Biochemist: A phenylalanine on one of the target's helices sits amid a cluster of oily binder side chains. The target is the Defective in cullin neddylation protein from flowering plants, possibly just one domain: MMRRSAYASKKTGQPNSTNPISCSPSDIFRTASSKASSKEMERIDNLFYSFANRSSGMIDPEGIETLCSDMEVDHTDVRILMLAWKMKAEKQGYFTLEEWRRGLKALRVDTVSKLRKALPELEKEVRRPSNFVDFYSYSFCYCLTEEKQKSIDIESICQLLDLVLGSQFRAQVDYFIEYLKVSCDNYCI

The starting design is a 65-residue minibinder: PPENYSLGELFILLLTEDSGSPEYPEIYDQFEKELFRVYREKGFSDEEIQDFYDFLVNIVKFIKN

The predicted pose of the binder on its target:
């Protein structure tokens, strides 16, 4: 509730010489920015509910598939995992409202179109050295937490290895992924 | 159990097996040997293979710790 008011002082005085507008452009921008930020959060929440399952109150695997379709991204695309990383999502295939708010606020997006357009910058963020270790540690743990099912999502692991090692070890990782895919037929069925 | 695990099978075992088990160091040794054998056959230098191996090991360590 800061009315911003900041200029609430009766005193406006001045500096002076050109006072027809005592409110500076930055004051107007701050007020507009604060109001725009509240509208942004409203749109973020409304967007969440357009994908969420009413029974669970979460975006579930079906909702994620719809979101991916709207973003023109395959739901197995590693960029969905980058988005989950930005949200700090805990349960594979689900986003809570709090996780959704965290990710979209951090990306400064409030529509699917803006979210899709933000994916290239998110990819750059993931590739920065300081973020890289965090992202792949998160991603491998996230993809492998399904202990009760005893399966490894080899396609996700292959995509992660390609992303993580491809720029430095292009030929080596291409061969390695082929070896993993051959072995996967024995472990994913 | 077969003793001739493929390179891919060895990596999957490193990710899925209990790192505290007495067999885990053996799986690791077999993975290293097989990685070097396969990649030497493809023409990579030992330095190139070592660098690649070190990154793969870091991935396994982050997952297991």

Structural biologist: That residue is Phe176. Residues numbered above 65 here are the target's, and all mutations are in the binder. Every structure and binding effect we discuss is computed, not measured.

Biochemist: Tyr39 hydrogen-bonds to the backbone of Gln172 and Phe176, while Phe55 touches Leu165 and Phe169. What should Y39F with F55A do?

Structural biologist: They are expected to enhance binding, making this mutant the incumbent. Phe39 loses the hydrogen bonds but lies against Gln172, Tyr175 and Phe176; Ala55 meets Tyr136 and Phe169. Perhaps the smaller residue lets helix 3 settle, though neither mutation is isolated.

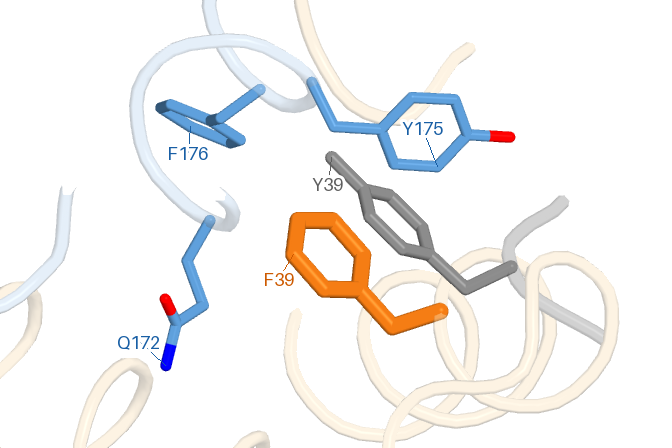
Y39F beside target Gln172, Tyr175 and Phe176, with the old side chain gray, the new one orange and target residues blue. In every panel, a dashed line is a polar contact in that particular model; the text follows the consensus of the predictions, so the two can differ.

Biochemist: Lys42 touches Tyr175, and Phe52 contacts Phe169, Gln172, Val173 and Phe176. Assume K42R and F52K: is binding predicted to drop?

Structural biologist: Yes, steeply. No reliable bound arrangement emerges. Burying lysine's charge in that greasy patch is the likely cost.

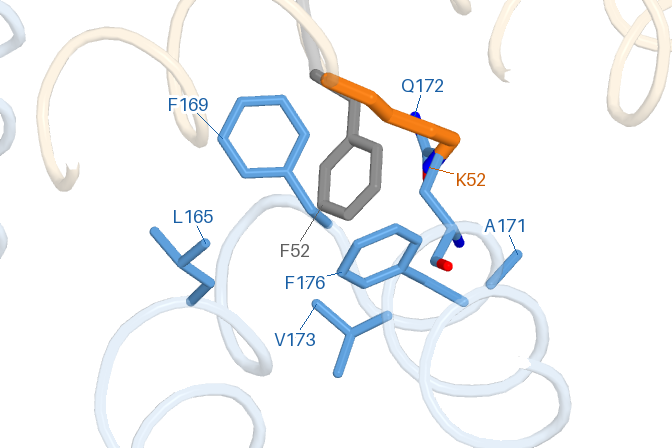
F52K, overlaid on the earlier pose, near target Phe169, Val173 and Phe176.

Biochemist: Glu9 hydrogen-bonds to Ser183 and Tyr187. Is binding lower or higher after E9M plus F52L, in that same patch?

Structural biologist: Neither; the prediction is essentially level, so the incumbent stays. Met9 only rests on Tyr187, and Leu52 keeps Gln172 and Phe176. Leucine apparently supplies enough hydrophobic bulk.

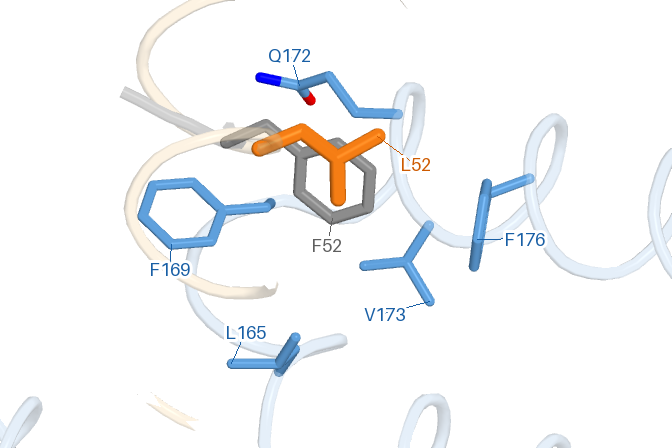
F52L near target Phe169, Gln172 and Phe176.

Biochemist: Does E9S with F39M, replacing the ring against Gln172, Tyr175 and Phe176, loosen the hold?

Structural biologist: No, the modelled hold is about the same, and neither is kept. Met39 reaches the same partners, while Ser9 makes no lasting contact. Glu9's hydrogen bonds look dispensable.

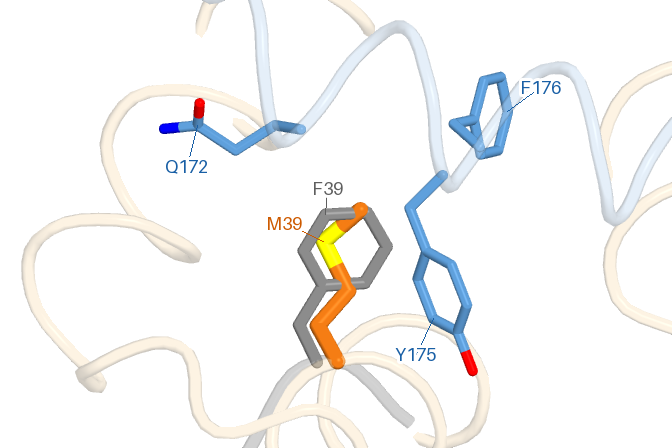
F39M beside target Gln172, Tyr175 and Phe176.

Biochemist: Leu56, in helix 3, leans on Phe176. What is the expected effect of L56D together with E9N?

Structural biologist: Binding is expected to diminish greatly. Asn9 touches Ser183, and Asp56 only grazes Leu161, Leu165 and Phe176. Since position 9 tolerated other changes, I suspect the carboxylate, stripped of water among hydrophobic neighbors.

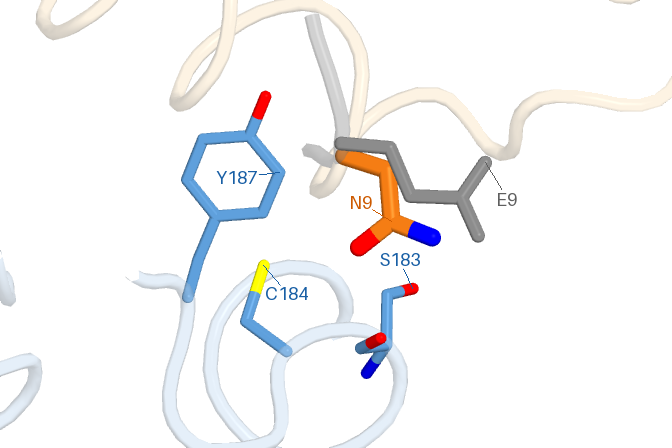
E9N near target Ser183, Cys184 and Tyr187.

Biochemist: Val38 touches Tyr175 and Tyr179; Val57 has no stable target partner. With V38F and V57S, does predicted binding fall?

Structural biologist: No, it's predicted to rise, and both carry forward. Phe38 meets the same tyrosines, plausibly covering more of them, while Ser57 stays off the interface. Binder Gly8 also gains a backbone hydrogen bond to Tyr179.

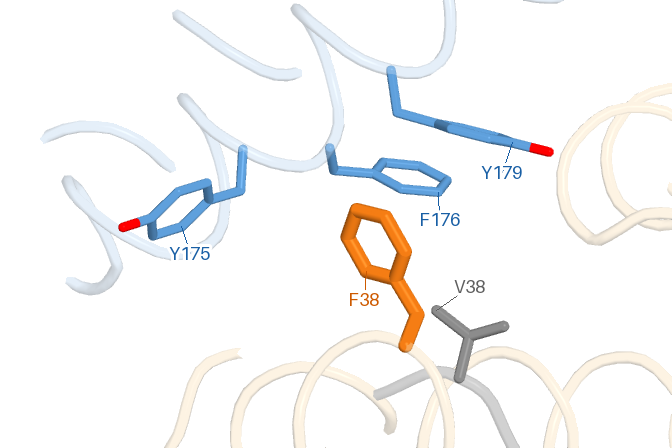
V38F beside target Tyr175, Phe176 and Tyr179.

Biochemist: Glu48 brushes Gln172, and Phe62 sits on Val133 and Tyr136. Lower or higher after E48A and F62I?

Structural biologist: Higher in the prediction, so this becomes the incumbent. Ala48 makes a backbone hydrogen bond with Gln172, and Ile62 lies against Ser137. Trimming both side chains may seat helix 3 better.

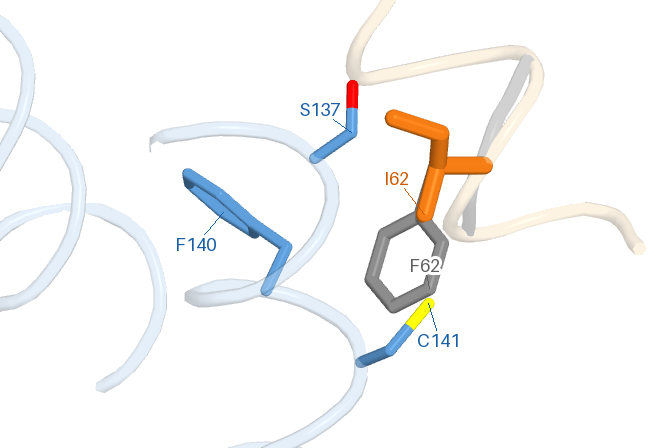
F62I, with the old binder overlaid on the new pose, near target Ser137, Phe140 and Cys141.

Biochemist: Glu26 lies clear of the target, and Lys42 still touches Tyr175. Do E26L and K42L weaken the grip?

Structural biologist: No, the computed grip hardly changes, and neither is adopted. Leu26 stays clear and Leu42 keeps Tyr175, suggesting that contact needs carbon chain rather than charge.

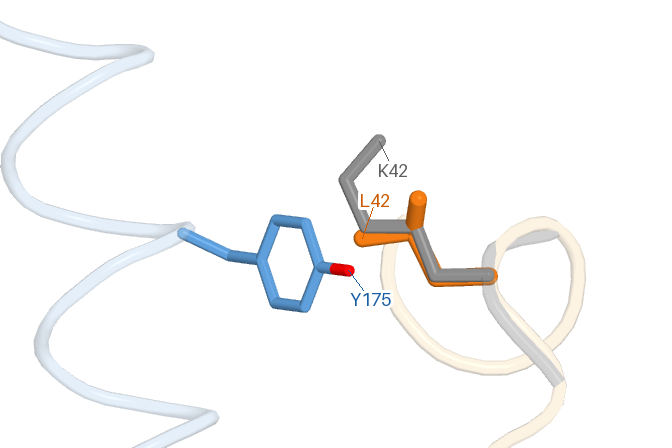
K42L beside target Tyr175.

Biochemist: Gly8 has its backbone bond to Tyr179, and Phe39 now touches Gln172 and Tyr175. What do you expect from G8A with F39D?

Structural biologist: Enhanced binding is expected, and both join the incumbent. Ala8 nestles against Tyr179 and Leu180, and Asp39 hydrogen-bonds to Gln172. Alanine may fill a small gap and steady helix 1, while aspartate finds a polar partner; their shares can't be separated.

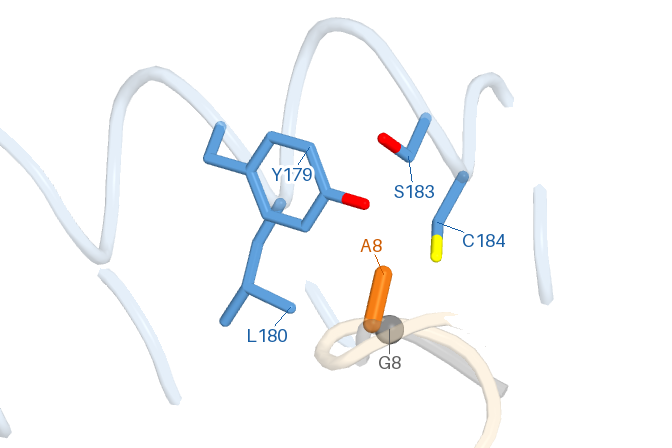
G8A near target Tyr179, Leu180, Ser183 and Cys184.

Biochemist: Phe11 contacts Ile154, Ile157, Phe176 and Leu180; Ile62 now contacts Ser137, Phe140 and Cys141. Suppose F11Y and I62V: is a drop predicted?

Structural biologist: Yes, binding is predicted to drop. Tyr11 touches only Leu161 and Phe176, and Val62 only Tyr136 and Ser137. The hydroxyl probably suits that oily pocket poorly, and valine may be too short.

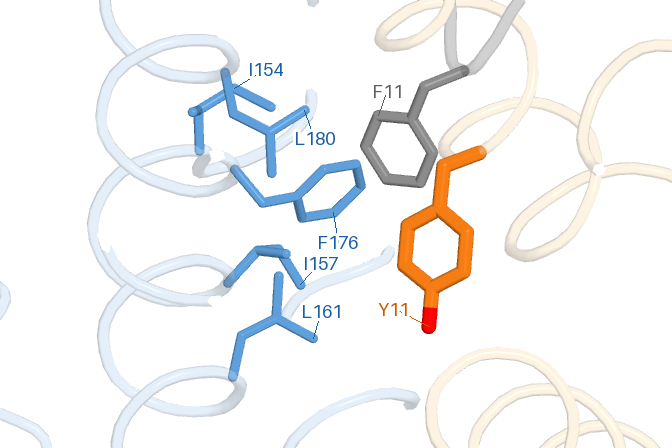
F11Y among target Ile154, Ile157, Leu161, Phe176 and Leu180.

Biochemist: Leu7 rests on Phe176 and Tyr179, and Phe52 occupies its patch around Val173. Which way does binding go after L7R and F52W?

Structural biologist: Lower, the model says. Arg7 hydrogen-bonds to Tyr175's backbone but loses Tyr179; Trp52 keeps its partners and adds Leu165. Binder Phe11 loses Ile154 and Leu180, so the larger side chains may displace helix 1.

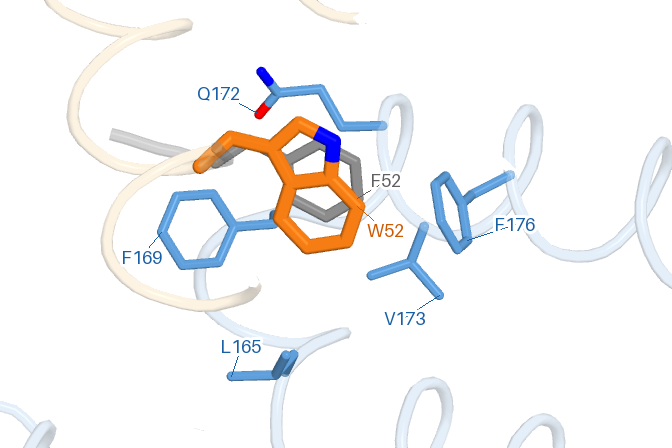
F52W among target Leu165, Phe169, Val173 and Phe176.

Biochemist: Ser6, in a loop, skims Tyr179, and Leu56 remains on Phe176. Do S6K and L56Y reduce the hold?

Structural biologist: Yes, the predicted hold is far weaker, with no trustworthy placement of the binder. Tyrosine may be too large and polar at 56, though Lys6 could contribute.

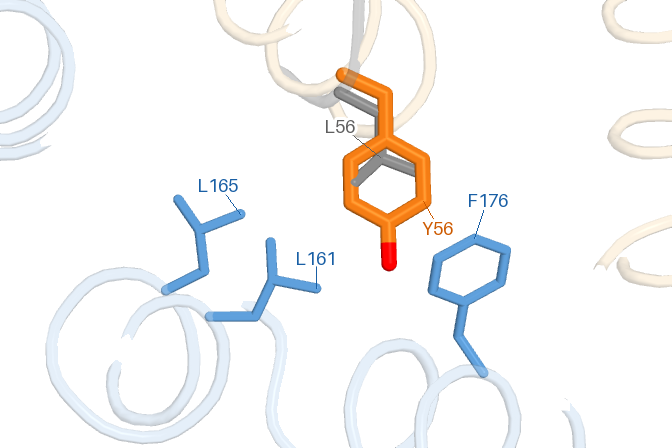
L56Y near target Leu161, Leu165 and Phe176.

Biochemist: Leu15 touches Ile189, and Phe38 lies on Tyr175 and Tyr179. What would L15A with F38Y do?

Structural biologist: They are expected to diminish binding. Tyr38 keeps both tyrosines, whereas Ala15 no longer reaches the target. The lost leucine contact is the more visible explanation.

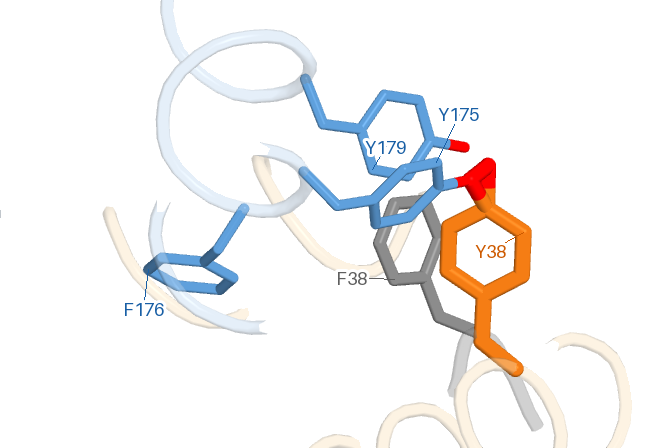
F38Y beside target Tyr175, Phe176 and Tyr179.

Biochemist: Leu7 and Phe31 both touch Phe176. Assume L7F and F31M: does predicted binding decline?

Structural biologist: No, it's predicted to stay level, so the incumbent stands. Phe7 keeps Phe176 and Tyr179, while Met31 loses contact. Either Phe31 matters little, or the new ring compensates.

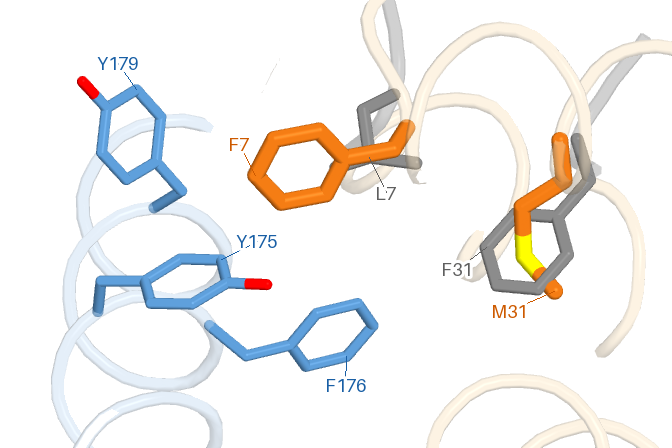
L7F and F31M near target Tyr175, Phe176 and Tyr179.

Biochemist: Phe38 and Lys42 share Tyr175. Is binding lower or higher with F38V and K42Y?

Structural biologist: Far lower by prediction, and no convincing complex forms. Valine served at 38 earlier, so losing the ring seems an incomplete explanation. Tyr42 may crowd the site, but there are no contacts to judge by.

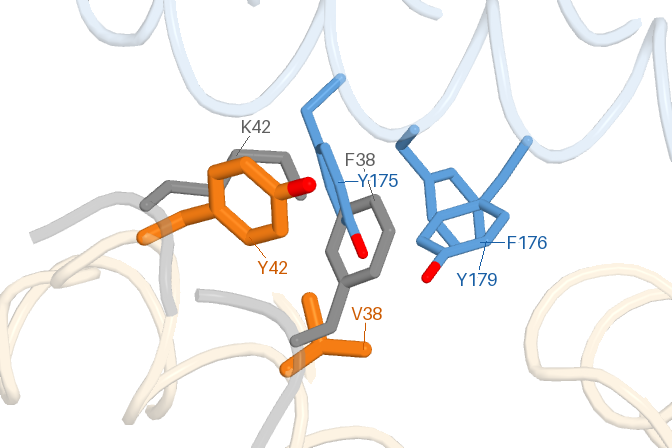
F38V and K42Y near target Tyr175, Phe176 and Tyr179.

Biochemist: Asp51 touches Phe169, as does neighboring Phe52. Do D51N and F52I loosen the hold?

Structural biologist: Yes, the computed hold falls sharply, leaving no dependable pose. Leucine was tolerated at 52, so isoleucine's branching near the backbone may fit badly, although Asn51 could share the blame.

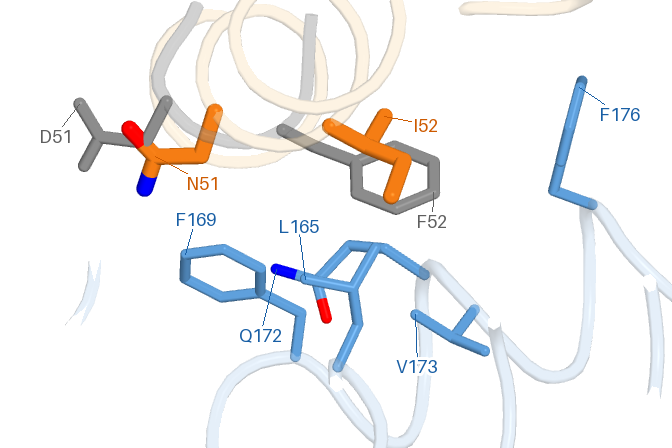
F52I and D51N near target Phe169, Val173 and Phe176.

Biochemist: Which design comes out best overall?

Structural biologist: The incumbent carrying G8A, V38F, Y39D, E48A, F55A, V57S and F62I. It is predicted to bind far better than the start, with a confidently modelled interface: PPENYSLAELFILLLTEDSGSPEYPEIYDQFEKELFRFDREKGFSDEAIQDFYDALSNIVKIIKN

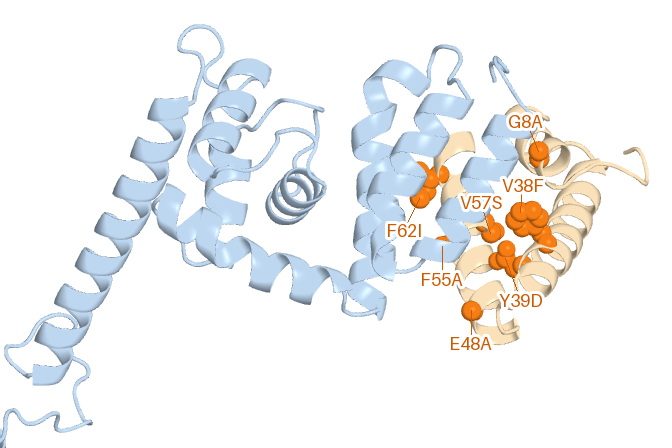
The final complex, target pale blue and binder pale orange, with side chains that differ from the start as orange spheres.

Biochemist: What does this target want from a binder?

Structural biologist: The predictions favor a hydrophobic shell around Phe176, built from binder Leu7, Phe11, Leu35, Phe52 and Leu56. They favor a ring at 38 against Tyr175 and Tyr179, leucine at 15 reaching Ile189, and isoleucines at 59, 62 and 63 along Phe140. Alanine suits 8, 48 and 55, while 39 accepts either a nonpolar residue or an aspartate bonding to Gln172. Position 9 looks forgiving.

They disfavor charge at 7, 52 or 56, tyrosine at 11, 42 or 56, and tryptophan or isoleucine at 52. Because the mutations came in pairs, each of those single-position preferences remains an inference.